Design review of a minibinder against a carboxypeptidase regulatory-like domain

The target is a carboxypeptidase regulatory-like domain-containing protein from the unclassified Microgenomates group, and the sequence used may be a single domain of it. Its site combines exposed strands with neighbouring loops. All structures and binding effects described here come from computation rather than measurement.

Target sequence: MVLTSDNRIVENAILEIRELSSGHPVRAMRTNKIGQFSITTPLKNSAYEIITEKEPLDFEPIRFTALGDIIPPIEIHANPLLN

Starting 70-residue binder: SREELVDTLERRAAEALRDVIPPSEYERLKRFLGIDFEPIEPPPARNWIVHGILLFKDGSSRRVEYVITV

Predicted complex (target, then binder):
């Protein structure tokens, strides 16, 4: 789920998931009307990074490990606006 | 840009959808929900798998997976 720094839904944010070892993207998607995104097929066991984009918001990359089992729900919060 | 890439992927996915579903579903279809896109080759990838959900007017749904080229 993608949210502003004050917990408002971010629709139409762009997400790219990269495998850290290769630096290659493995998934790309957009958040829906309630700020949700899904990874519909399992990721191989590895470490990943999620890059989130929605102008003018700023997001830090999120890192997680896939272990072939359950991936917990991920909430992504924008940094507070600097300008 | 990443947004332009996803825009292109979504457009190509919508254009190709009628080629991958049976005609009997055309009139029942309420919404196509592109869930995520998976490249099937290293960057710069032209070929992607679309993972989506078809939502029908009667409230039923099913998954669809197909390859598109951008």
């Amino acid at each position: 789920m993608v949210l502003t720094s004050d917990n408002r839904i971010v629709e139409n944010a762009i997400l790219e998931i990269r495998e850290l070892s290769s630096g290659h993207p493995v998934r790309a998607m957009r958040t829906n009307k309630i700020g949700q995104f899904s990874i519909t097929t399992p990721l191989k066991n590895s470490a990943y990074e999620i890059i989130t984009e929605k102008e003018p918001l700023d997001f830090e990359p999120i890192r997680f490990t896939a272990l072939g089992d359950i991936i917990p729900p991920i909430e992504i919060h924008a940094n507070p606006l600097l300008n | 840009s990443r947004e332009e890439l996803v825009d292109t992927l979504e457009r190509r996915a919508a254009e190709a959808l009628r080629d991958v579903i049976p005609p009997s579903e055309y009139e029942r279809l309420k919404r196509f929900l592109g869930i995520d896109f998976e490249p099937i080759e290293p960057p710069p990838a032209r070929n992607w798998i679309v993972h989506g959900i078809l939502l029908f007017k009667d409230g039923s749904s099913r998954r669809v997976e197909y390859v598109i080229t951008v």

The binder's first helix crosses target I14, with R2 forming salt bridges to target E16 and E53, and D7 and E10 to target R30. Its first strand runs along target residues 25 to 29, where F37 makes a backbone hydrogen bond to target A28, and D36 and E38 pair with target R27. Each round mutates the baseline, the best design so far.

Round 1. I40L is assessed for binding and is predicted to match the baseline, so it is set aside. Neither side chain at this binder loop position holds a contact with the target, which probably makes their difference in branching unimportant.

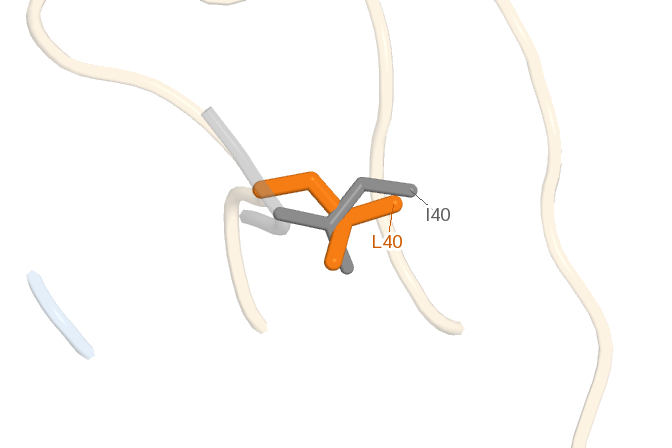
I40L, with no target residue near enough to draw; close-ups show old side chains in gray, new ones in orange and target residues in blue. Throughout, dashed lines are the polar contacts of just the one model drawn; the description keeps to bonds found in a majority of the models.

Round 2. The P44D variant engages the target more strongly in the prediction and becomes the baseline. Neither loop residue makes a steady target contact, but binder P42 gains one with target P25, and binder I53 replaces I35 against target T40. Removing a rigid proline may let the loop settle differently.

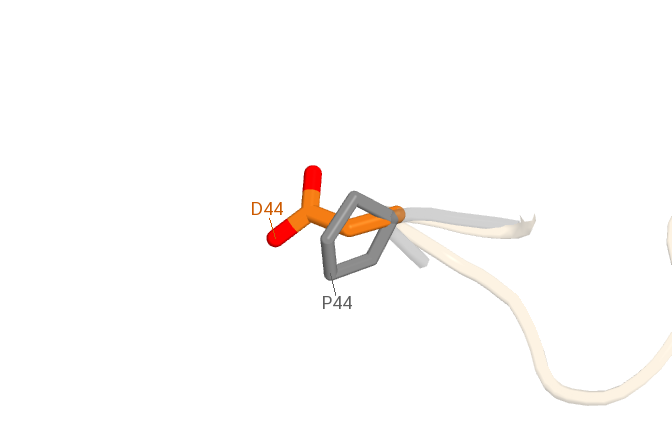
P44D, with no target residue in drawing range.

Round 3. The V6Q and H51I variant is expected to bind less strongly and is dropped. Glutamine keeps valine's contacts with target I14 and R30 and adds M29, but puts a polar group beside a hydrophobic residue. On the second strand, histidine rests against target R27 and T41, whereas isoleucine only grazes T40 and T41. Either change could be responsible.

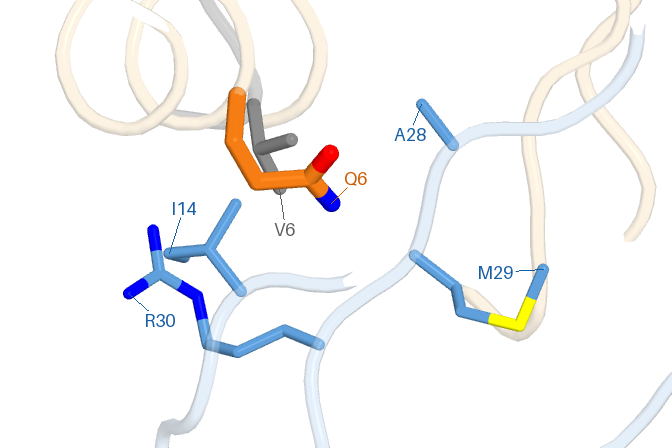
V6Q with target I14, A28, M29 and R30.

Round 4. For E3R, computed binding is about level, and the baseline stands. Arginine keeps the helix's contact with target I14 and adds a hydrogen bond to the backbone of target N12. It also brings positive charge near target R30, which may offset that gain.

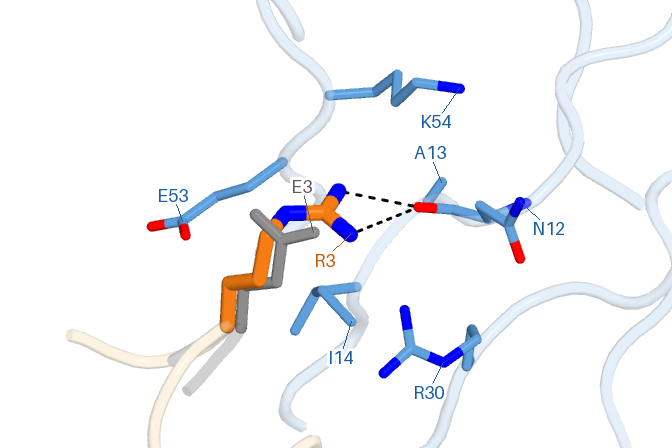
E3R with target residues including N12, I14 and R30.

Round 5. The P42D variant engages the target less strongly in the model and is discarded. The loop proline lies against target H24 and P25, while aspartate makes no lasting contact. New contacts elsewhere with target A28 and T40 apparently cannot make up for losing the ring.

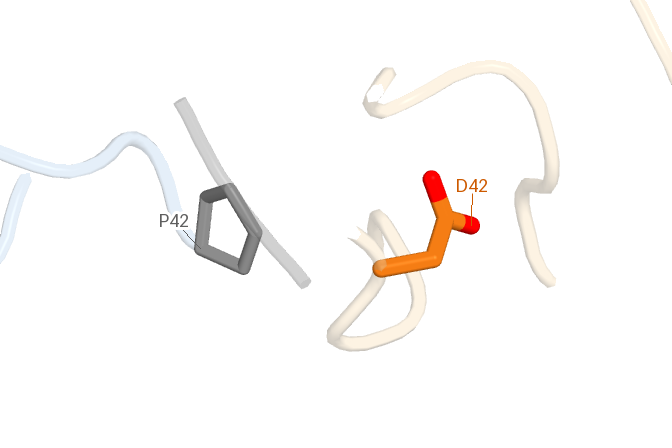
P42D, with the old binder laid onto the new pose and no target residue near enough to draw.

Round 6. The E38M and P43S variant is expected to bind about as strongly as the baseline, which stays. Methionine still lies along target R27 but gives up the salt bridge, and serine only brushes target H24, where proline rested. Binder D36 retains its own bridge to R27, perhaps cushioning the loss.

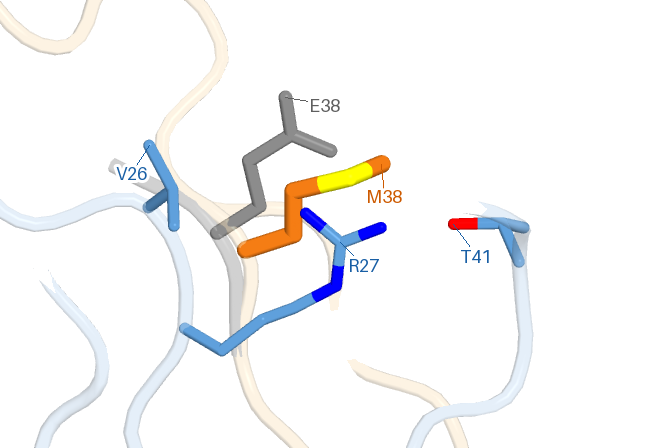
E38M with target V26, R27 and T41.

Round 7. With I35F, E38D and R63K together, predicted binding is far weaker, and the set is dropped. In the baseline, E38 pairs with target R27, while I35 and R63 lightly touch the target loop around T40. The variant cannot be placed on the target reliably, so contacts cannot explain the loss.

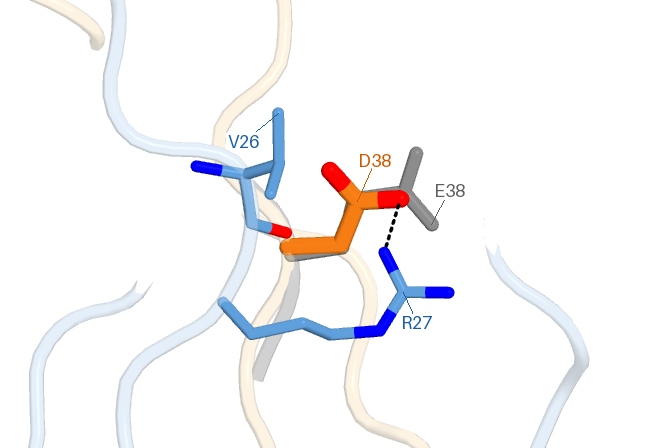
E38D with target V26 and R27.

Round 8. The E10D variant engages the target about as strongly in the model and is not adopted. The shorter acid still bridges from the helix to target R30, suggesting some latitude in side-chain length here.

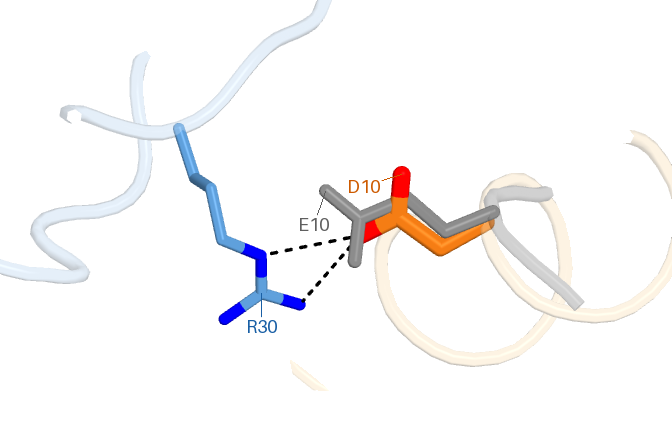
E10D with target R30.

Round 9. The E3R and I35L variant is expected to bind more strongly and becomes the baseline. Arginine makes the same contacts as in round 4, and leucine, like isoleucine, only skims target M29, S38 and T40. Nearby, binder D36 gains contact with target S38, binder R63 settles against target T40, and binder E65 hydrogen-bonds to target T41. Since E3R alone changes little, I35L probably contributes, by itself or with E3R, perhaps by reseating the sheet.

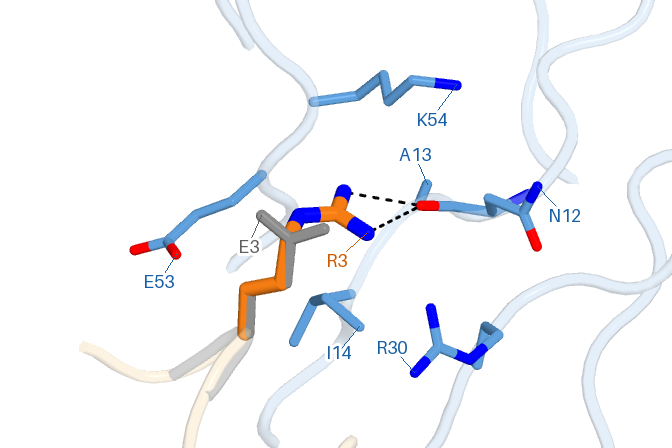
E3R with target residues including N12, I14, R30 and E53.

Round 10. For V64I, computed binding is essentially unchanged, and the baseline stays. Neither side chain on this third strand holds a target contact, so the extra carbon seems to have little to offer.

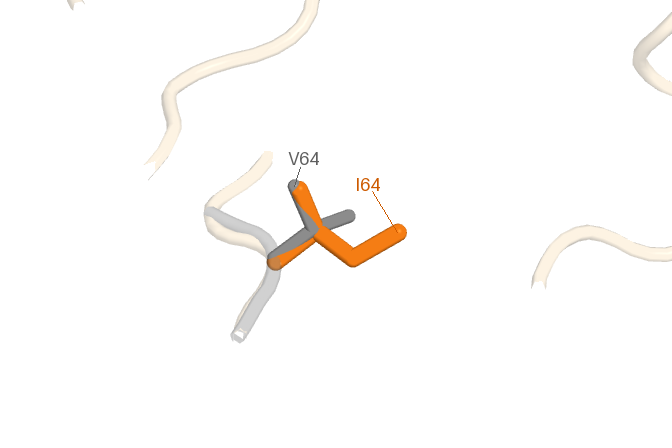
V64I, with no target residue close enough to show.

Round 11. The A45L variant engages the target about as strongly in the prediction and is set aside. Leucine reaches from the loop to target P25, which alanine does not, and binder W48 meets target A28. However, binder P42 loses P25, and the hydrogen bonds from binder H51 and E65 to target T41 disappear, so gains and losses may cancel.

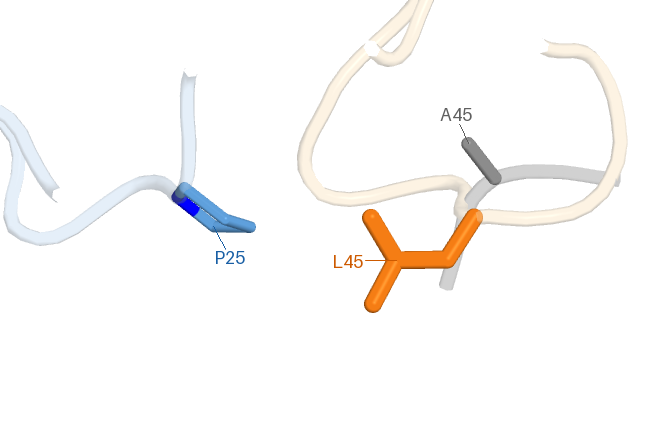
A45L with target P25.

Round 12. The G34V, A45L and L55K variant is expected to bind more strongly, and all three mutations enter the baseline. Leucine again reaches target P25. Valine loses glycine's faint contact with target S38 and T40, and position 55 makes no steady contact either way, yet binder L35 and D36 now rest against T40. Given round 11, G34V or L55K probably contributes, possibly through the sheet's shape, since valine suits a strand better than glycine does.

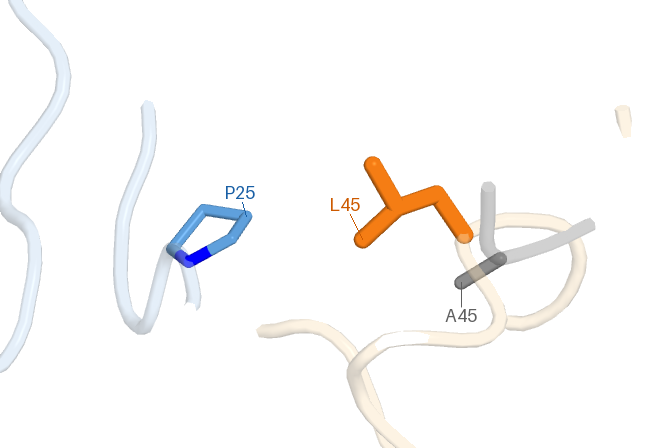
A45L beside target P25.

Round 13. With D7R and F37L, predicted binding is weaker, and both are dropped. Leucine keeps the strand's backbone bond to target A28 and adds side-chain contact there. Arginine forfeits aspartate's salt bridge to target R30, and binder V6 and E10 also lose close contact with that residue. Charge reversal is a plausible cause, though it is not tested alone.

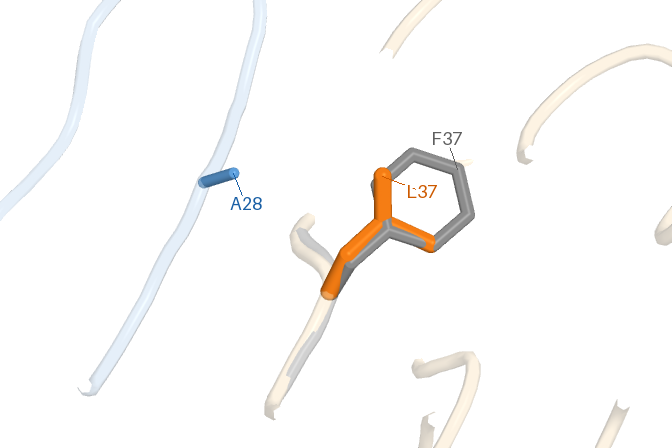
F37L with target A28.

Round 14. The F37W and L45F variant engages the target far less strongly in the model and is discarded. Tryptophan preserves the backbone bond to target A28 and reaches M29, while phenylalanine adds target H24 to leucine's contact with P25. Binder P42 and P43 both lose H24, and binder E10 loosens against target R30. The larger rings may displace useful contacts, but their effects cannot be separated.

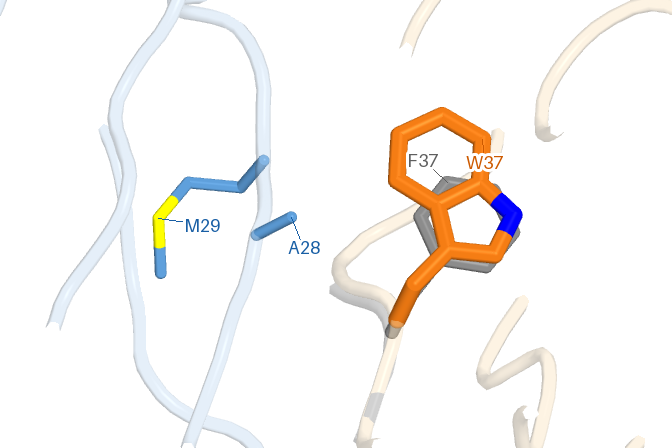
F37W with target A28 and M29.

Round 15. The V6T and R31Y variant is expected to bind far less strongly and is dropped. Threonine keeps valine's contact with target I14 but loses R30, while neither strand residue at binder position 31 has a steady target contact. As in round 3, polarity at position 6 may be costly, although these small contact changes hardly explain so large a fall.

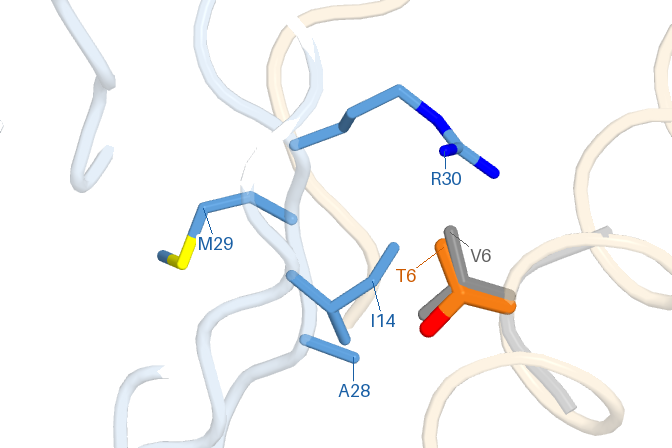
V6T with target I14, A28, M29 and R30.

Round 16. With R2F, P39R and L45F, computed binding is far weaker, and the baseline stays. F2 spreads over more of the target, adding I14 and L15, but cannot form arginine's salt bridges to target E16 and E53. R39 keeps proline's contact with target V26 and adds hydrogen bonds to the backbone of P25 and V26. F45 trades target P25 for H24, which both loop prolines again lose. The missing bridges and the displaced loop are both plausible causes.

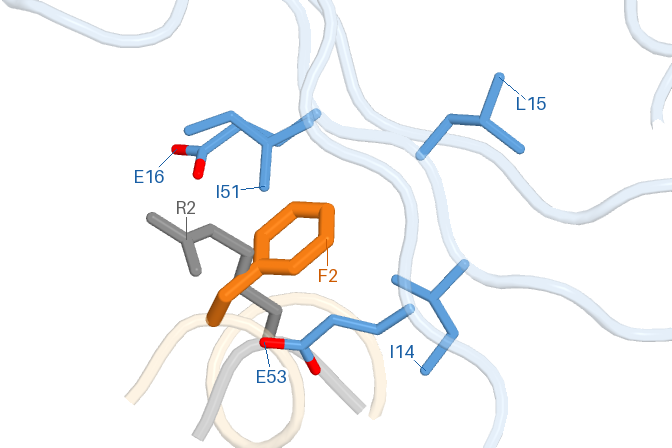
R2F with target I14, L15, E16, I51 and E53.

Round 17. The R3S, D7F and F37M variant engages the target far less strongly in the prediction and is discarded. Serine exchanges contact with target I14 for a hydrogen bond to target E53, phenylalanine gives up the salt bridge to target R30, and methionine preserves the backbone bond to target A28. As in round 13, losing D7 is suspect, but position 37 changes in both rounds.

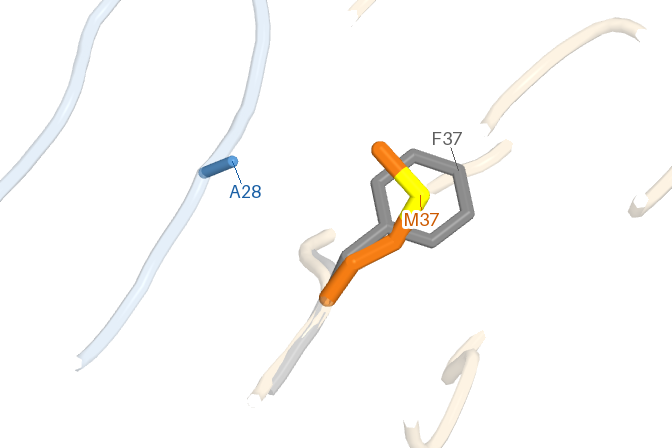
F37M with target A28.

The best design is the round 12 variant, carrying E3R, G34V, I35L, P44D, A45L and L55K. It is predicted to bind far more strongly than the start, and its interface is modelled with confidence.

Final sequence: SRRELVDTLERRAAEALRDVIPPSEYERLKRFLVLDFEPIEPPDLRNWIVHGILKFKDGSSRRVEYVITV

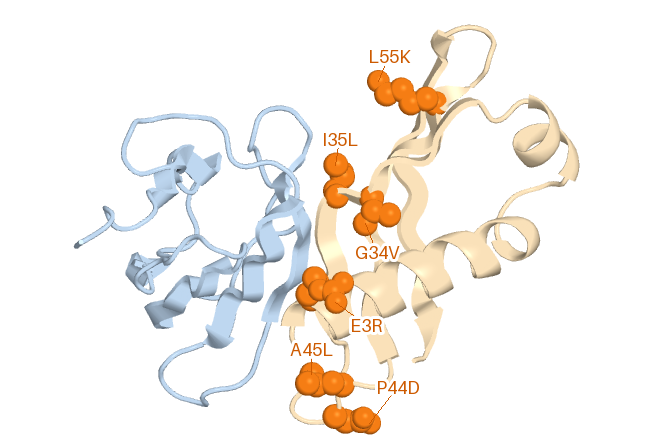
The final complex, with the target in pale blue, the binder in pale orange and side chains that differ from the start as orange spheres.

The predictions favor a helix with complementary charges: arginine at binder position 2 for target E16 and E53, and acids at 7 and 10 for target R30, with either acid serving at 10. Between them, valine at 6 and a long side chain at 3 cover target I14. The first strand pairs with target A28 through the backbone of F37, while D36 links target R27 and T40 with L35 alongside. The charge at 38 appears less essential. In the loop, the predictions favor proline at 42 against target H24, with room for leucine at 45 and aspartate at 44.

Avoid an acid at binder position 42. On weaker evidence from combined mutations, also avoid removing the charges at 2 and 7, placing polar residues at 6, replacing F37 or putting an aromatic ring at 45. Extra contacts alone do not ensure stronger predicted binding, and positions just outside the interface deserve attention.